Interviewer: The target is the bacterial divalent-cation tolerance protein CutA: MIPQKTSKAIVIFITAASNNEAKKIGHILIEENLIACCNIVQSVESIFRWQGKLHSEQEVLMLCKTREELFGTIEKRVRQLHSYEVPEIIAMPITQGSEDYLNWIVKETKPDQETRDK

The starting binder is: GGSSSLSAAELRQLFRDTEADHEERKEAAANGELSGREVVSLEENFRVFAEWARRVLARQERREREEERRRRQ

Predicted starting complex, target first:
């Protein structure tokens, strides 16, 4: 007997240029059932080298919880909304979590969420 | 996770805040003040948001009018 594949939850980290940008992206992703939720962490100081110069900028960090299958769709949607040419969109697996919470992530991001929201 | 949708009032506020941010970024672009990583196509980004917001606001306003009508019956 082959076990049925189960969805794995991930956290997607997205940096945004401002709180308003993060809120815009977060609300769209949630309304479209691409993520279950996002935390928005303000006042992030980002230190990096870009085009040969050292930068220090204030940014906002988003922690988005979703299913790993949705990463590609989320990346495409975020690129339509994000002000950066090369936005930070990276993911890590959620290796452990409470069962009810992990089930909730799957429930809120199911492909046929249309029937829940209509 | 909360399952509450934004109210129509909250959606309108989100739109106003996003529009204000868009206008600030347009001014910064004109003055050469955007971050080196920012895309110059600010109008497209705002248009994508505005299309979404218009659709969702219309839906939410309809829901709220129906709820108000039911309460008055």
């Amino acid at each position: 007997m082959i076990p049925q594949k189960t969805s794995k939850a991930i956290v997607i980290f997205i940096t945004a240029a401002s709180n308003n940008e993060a809120k815009k992206i977060g609300h769209i992703l949630i309304e479209e059932n691409l993520i279950a939720c996002c935390n928005i962490v303000q006042s992030v100081e980002s230190i990096f080298r870009w085009q040969g110069k050292l930068h220090s900028e204030q940014e906002v960090l988003m922690l988005c919880k979703t299913r790993e299958e949705l990463f590609g769709t989320i990346e495409k949607r975020v690129r339509q909304l994000h002000s950066y040419e090369v936005p930070e969109i990276i993911a890590m697996p959620i290796t452990q979590g409470s069962e009810d919470y992990l089930n909730w992530i799957v429930k809120e991001t199911k492909p046929d969420q249309e029937t829940r929201d209509k | 996770g909360g399952s509450s949708s934004l109210s129509a009032a909250e959606l309108r506020q989100l739109f106003r805040d996003t529009e204000a941010d868009h206008e600030e970024r347009k001014e910064a672009a004109a003055n050469g003040e955007l971050s080196g990583r920012e895309v110059v196509s600010l109008e497209e980004n705002f248009r994508v948001f505005a299309e979404w917001a218009r659709r969702v606001l219309a839906r939410q306003e309809r829901r709220e009018r129906e709820e108000e009508r039911r309460r008055r019956q």

Designer: All structures and binding effects here are computed predictions, not measurements.

Interviewer: Would a binder with Glu38 to Asp and Val48 to Ala be preferred over the start, our first reference?

Designer: No, the reference is predicted to bind far better. Its loop residue Glu38 rests against target Tyr84, and Val48, in its second helix, against target Leu81. The variant has no reliable pose. Shorter side chains may fall short of these partners, but neither edit can be singled out.

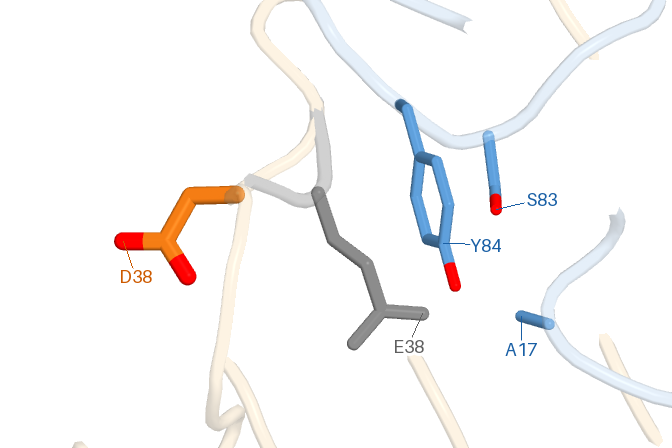
Glu38 to Asp, with the old side chain gray, the new one orange, and target Ala17, Ser83 and Tyr84 blue. These views use one predicted model apiece and draw its polar contacts as dashes; some don't hold up in repeat predictions, and the text doesn't count them.

Interviewer: Is the binder improved by Asn45 to Tyr with Val56 to Arg?

Designer: It appears not; predicted binding worsens sharply. In the reference's second helix, Asn45 hydrogen-bonds to the backbone of target His82, and Val56 touches target Glu31. With both enlarged, the binder cannot be placed confidently.

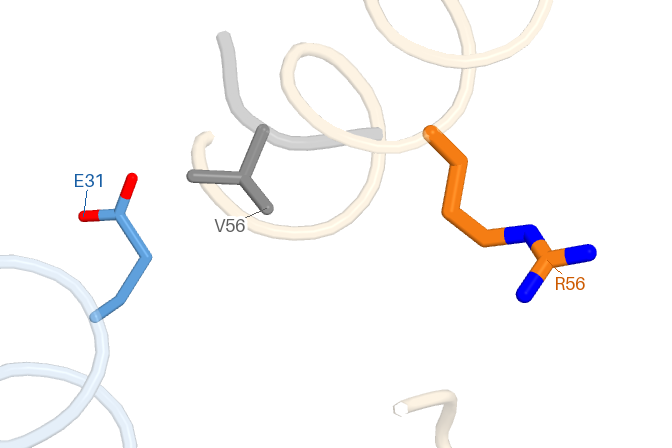
Val56 to Arg near target Glu31, with the variant laid onto the earlier design's pose.

Interviewer: Is Leu14 to Tyr with Val48 to Lys better, worse or the same?

Designer: Far worse, by prediction, with no dependable pose. Leu14, in the first helix, normally lies against target Lys23 and His27. A bulky ring there, or a charge beside target Leu81, could spoil the packing.

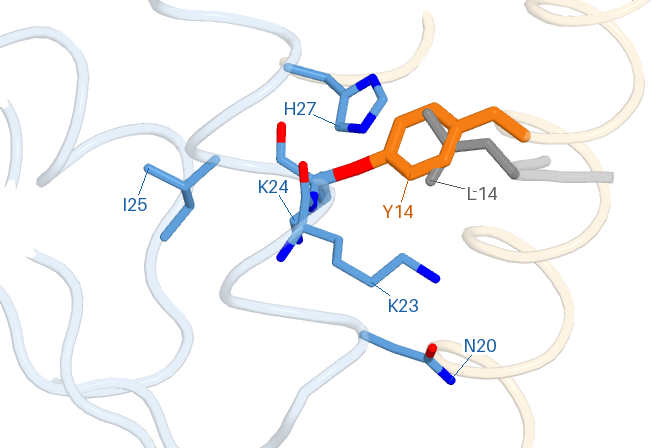
Leu14 to Tyr near target Lys23, Lys24 and His27.

Interviewer: Would Ala28 to Leu with Asn45 to Lys be preferred over the reference?

Designer: Yes, it is predicted to bind better, and both edits carry forward. Lys45 hydrogen-bonds to the target backbone at Arg79 instead of His82 and leans on target Leu81, though binder Arg25 loses its hydrogen bond to target Ser83. Lysine plausibly suits this spot by offering both a hydrocarbon stem and a donor tip. Position 28, in the first helix, makes no lasting target contact either way, but may still contribute.

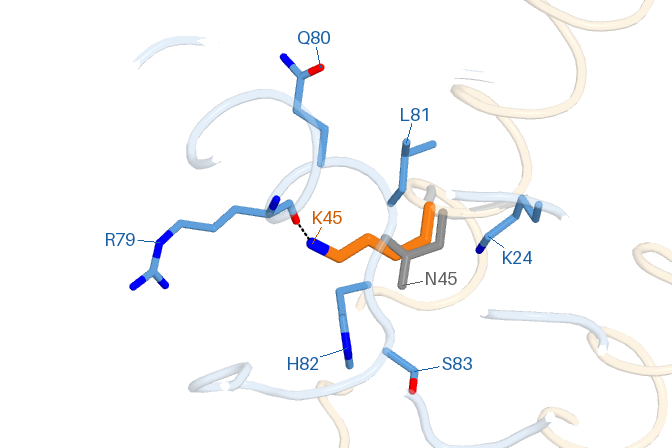
Asn45 to Lys near target Arg79, Leu81 and His82.

Interviewer: Does Leu14 to Ile with Arg37 to Tyr improve this new reference?

Designer: Apparently not; modelled binding is much weaker. Ile14 keeps target His27 but loses Lys23. In the loop, Tyr37 retains the packing against target Phe48, Trp50 and Tyr84, but arginine's salt bridges to target Glu57 and Glu59 give way to a hydrogen bond and packing with Glu57. The lost charge is a likely cost, though this step doesn't isolate it.

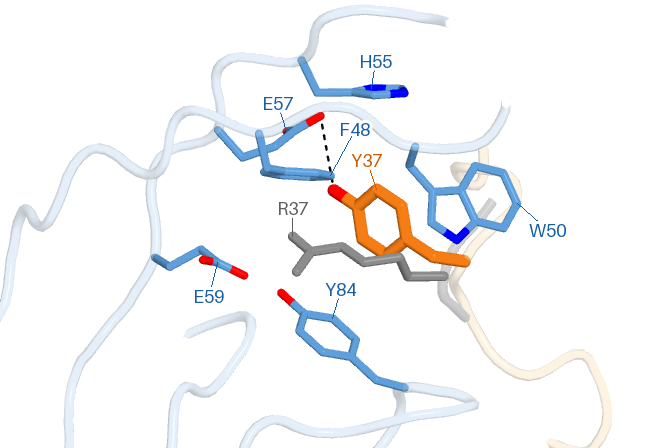
Arg37 to Tyr near target Phe48, Trp50, Glu57 and Glu59.

Interviewer: Is Phe49 to Met alone better, worse or the same?

Designer: Much worse in the prediction. Phe49, in the second helix, lies against target Lys24, and methionine leaves the pose uncertain. A flat, rigid ring may cover lysine's stem better than a flexible chain does.

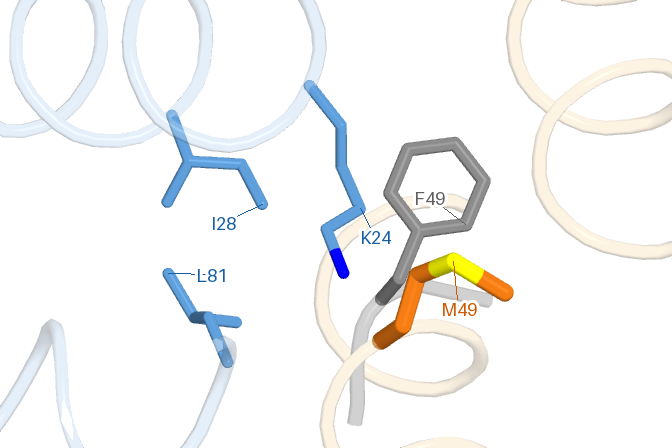
Phe49 to Met near target Lys24, Ile28 and Leu81.

Interviewer: Would Val48 to Leu be preferred for engaging the target?

Designer: No, the reference is expected to bind far better, and no convincing pose emerges. Leucine is also hydrophobic, so the spot against target Leu81 seems to need valine's size or shape.

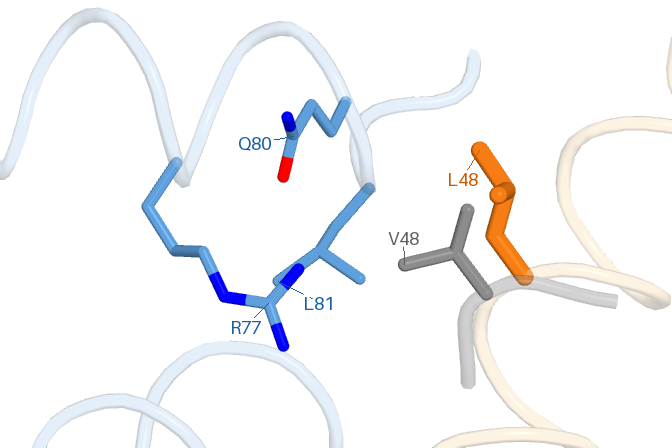
Val48 to Leu near target Arg77, Gln80 and Leu81.

Interviewer: Is the binder improved by Arg62 to Tyr?

Designer: It appears not; predicted binding hardly changes, so Arg62 stays. Neither side chain steadily touches the target from this far along the second helix.

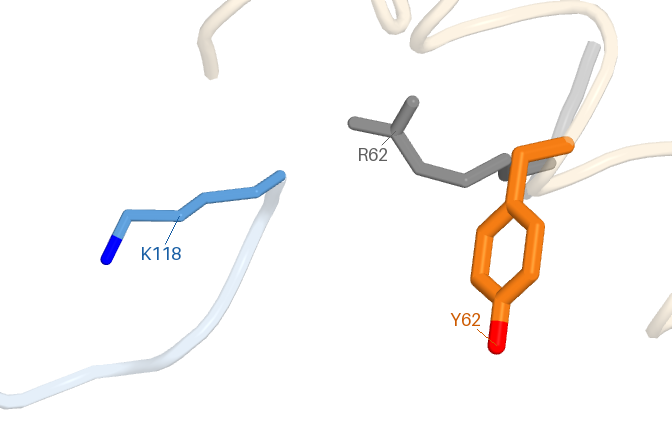
Arg62 to Tyr, shown with target Lys118.

Interviewer: How does Leu14 to Glu with Arg55 to Lys compare: better, worse or the same?

Designer: Far worse, as computed, with no trustworthy pose. One edit puts a charge where leucine meets target Lys23 and His27. The other alters a second-helix residue that forms a salt bridge with target Glu31. Either could be responsible.

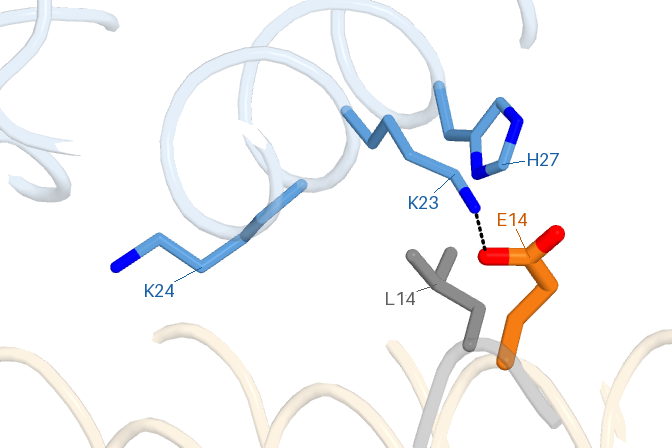
Leu14 to Glu near target Lys23, Lys24 and His27.

Interviewer: Would Leu42 to Tyr with Phe49 to Lys be preferred?

Designer: No, predictions strongly favor the reference, and the variant's placement is unresolved. Leu42, in the second helix, only grazes target Ser83. Lys49 would bring a like charge toward target Lys24, which might repel it, although Tyr42 may also hurt.

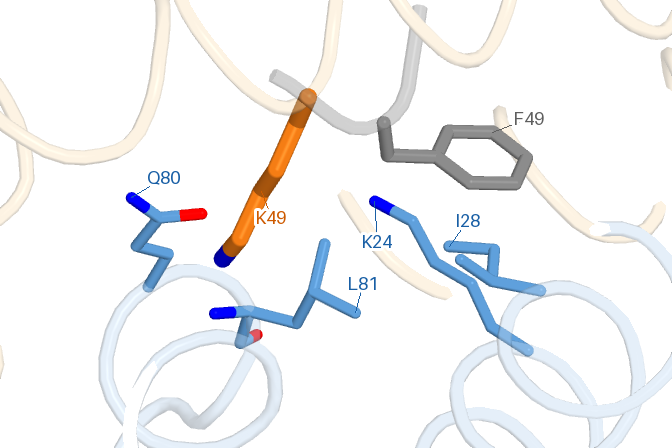
Phe49 to Lys near target Lys24, Ile28 and Leu81.

Interviewer: Does Glu38 to Pro with Arg59 to Leu improve the binder?

Designer: It seems not; modelled binding is about the same, and neither is kept. Pro38 trades packing against target Ser83 and Tyr84 for Trp50, and takes over binder Arg37's backbone hydrogen bond to target Glu85. Position 59, in the second helix, loses its salt bridge to target Glu31, and Arg37 its bridge to target Glu57. New hydrogen bonds from binder Arg25 and Gly36 may help offset the losses.

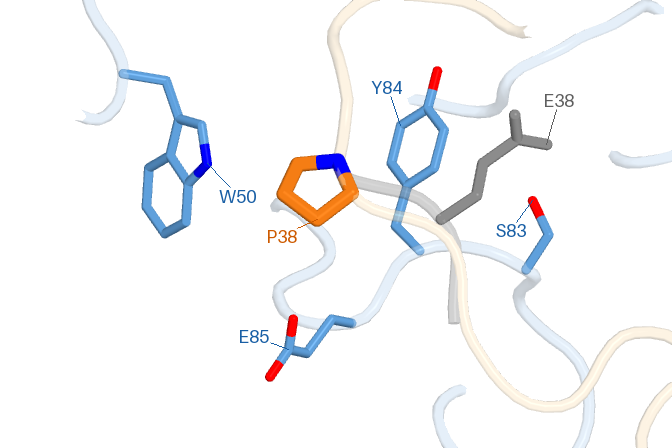
Glu38 to Pro near target Trp50, Tyr84 and Glu85.

Interviewer: Is Trp52 to Asn with Arg62 to Leu better, worse or the same?

Designer: Predicted to be far worse, without a settled pose. Trp52, in the second helix, spreads across target His27, Ile28 and Glu31 and hydrogen-bonds to that glutamate. Asparagine cannot cover as much, making it the likelier cause, since Arg62 has no steady partner.

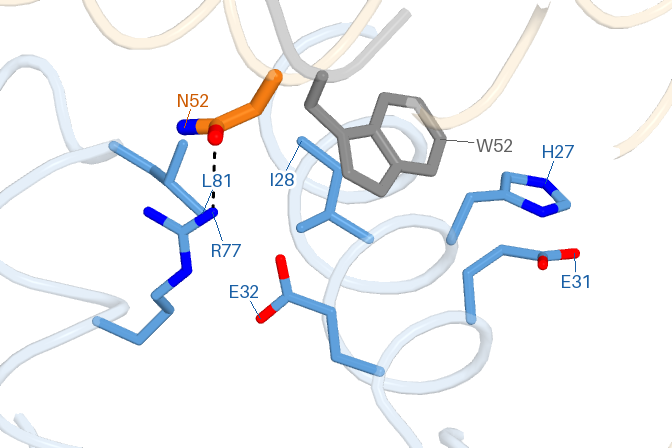
Trp52 to Asn near target His27, Ile28 and Glu31.

Interviewer: Would Val39 to Ser be preferred over the reference?

Designer: Yes, it is predicted to bind better and becomes the reference. This loop residue keeps its backbone hydrogen bond to target Ser83 and its packing against Glu85, and adds a hydrogen bond to Glu85. A hydroxyl probably suits that acidic neighbor better than valine's methyl groups. Binder Lys45 also gains a bond to the backbone of target His82, while binder Glu38 stops packing against target Tyr84.

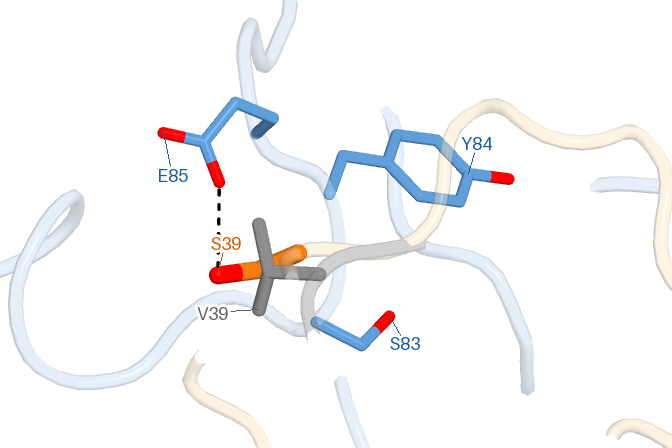
Val39 to Ser near target Ser83, Tyr84 and Glu85.

Interviewer: Is this binder improved by Trp52 to Asp?

Designer: It appears not; computed binding falls steeply, and no pose is reliable. Aspartate removes the broad ring and may also be repelled by target Glu31 and Glu32.

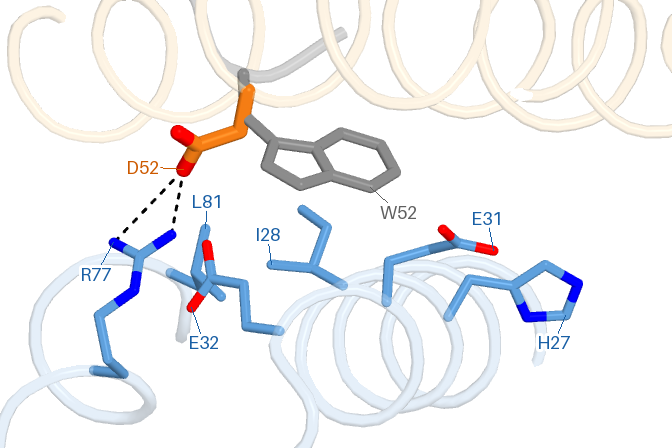
Trp52 to Asp near target His27, Glu31 and Glu32.

Interviewer: Can you tell me whether Phe49 to Tyr is better, worse or the same?

Designer: Far worse, by prediction. Tyr49 still meets target Lys24 and adds Ile28, so the contacts don't explain the loss. Perhaps the hydroxyl is costly to bury.

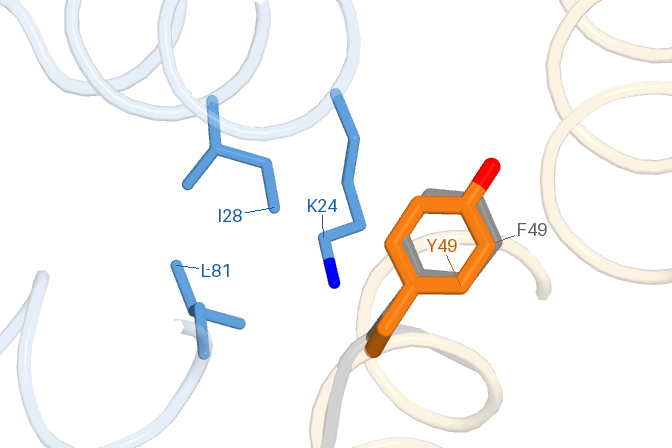
Phe49 to Tyr near target Lys24, Ile28 and Leu81.

Interviewer: Would Trp52 to Phe be preferred?

Designer: No, the reference is expected to bind much better. Phe52 touches target Ile28, Glu31 and Glu32, but loses His27 and the hydrogen bond to Glu31. Binder Leu14 and Arg25 also slip off target Lys23 and Ser83, respectively. An aromatic ring alone seems insufficient without tryptophan's breadth and ring NH.

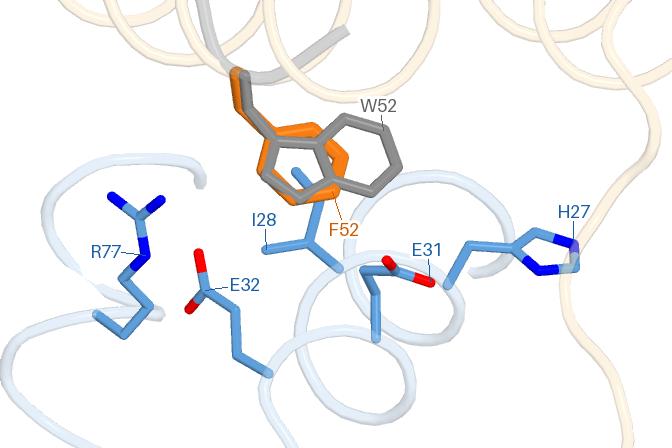
Trp52 to Phe near target His27, Ile28, Glu31 and Glu32.

Interviewer: Does Arg25 to Tyr with Phe49 to Arg improve the binder?

Designer: Apparently not; predicted binding drops heavily, leaving the pose in doubt. In the reference, first-helix Arg25 rests on target Ser83. Arg49 would set a positive charge beside target Lys24, a plausible problem that can't be separated from the effect of Tyr25.

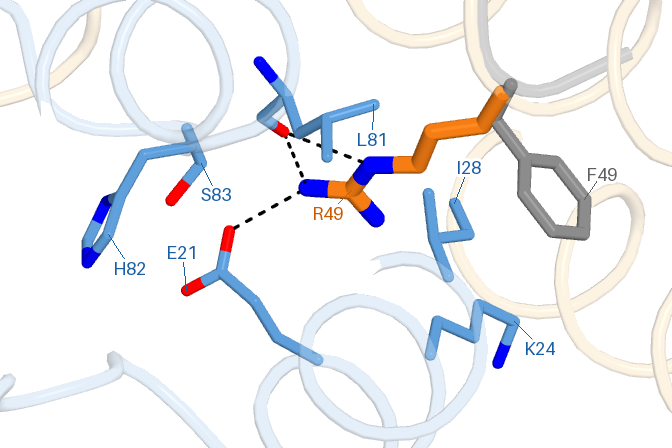
Phe49 to Arg near target Lys24, Ile28 and Leu81.

Interviewer: Is Thr18 to Val with Glu38 to Ala better, worse or the same?

Designer: Better, as modelled, and both are kept. Position 18, in the first helix, lies against target Lys24 before and after, while position 38 still only brushes target Ser83, Tyr84 and Glu85. These contacts don't explain the gain. Valine may suit lysine's stem, or alanine may ease repulsion near target Glu85.

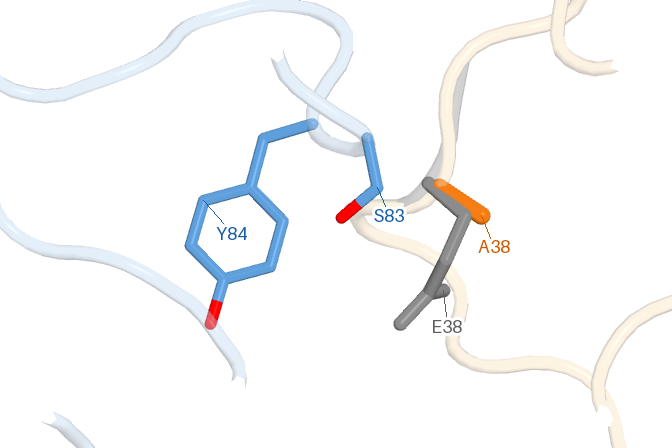
Glu38 to Ala near target Ser83 and Tyr84.

Interviewer: Which design is best overall?

Designer: The one carrying Thr18 to Val, Ala28 to Leu, Glu38 to Ala, Val39 to Ser and Asn45 to Lys. It has a confidently modelled interface and is predicted to bind far better than the start: GGSSSLSAAELRQLFRDVEADHEERKELAANGELSGRASVSLEEKFRVFAEWARRVLARQERREREEERRRRQ

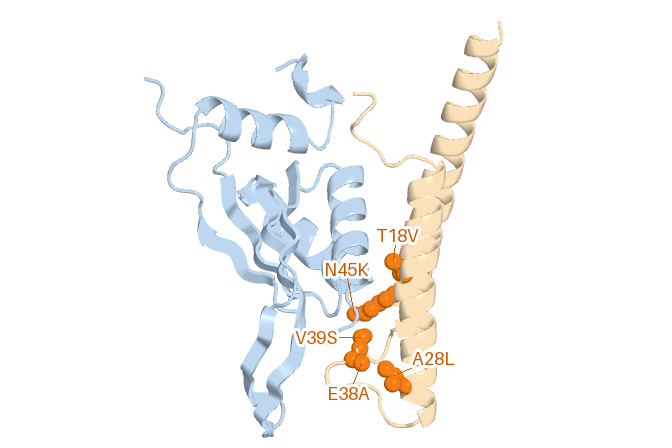
The final complex, with the target pale blue, the binder pale orange and the changed side chains as orange spheres.

Interviewer: What does this target want from a binder?

Designer: Along the target helix from Lys23 to Glu31, the predictions favor binder Trp52 for its broad, hydrogen-bonding ring and Phe49 for its nonpolar one. Against target Leu81 they favor compact Val48. Even conservative replacements at these three positions fare badly. Hydrophobic Leu14 and Val18 also look worth keeping, though both positions change only in paired edits.

In the binder loop, predictions favor a small hydrogen-bond donor, Ser39, beside target Glu85. Paired edits also point to positive Arg37 facing target Glu57 and Glu59, and to second-helix Lys45 reaching the target backbone at Arg79, His82 and Tyr84.

Binder positions 38, 59 and 62 tolerate some change. The predictions argue against putting charges at the hydrophobic contacts, resizing those side chains, or assuming that an extra contact means tighter binding.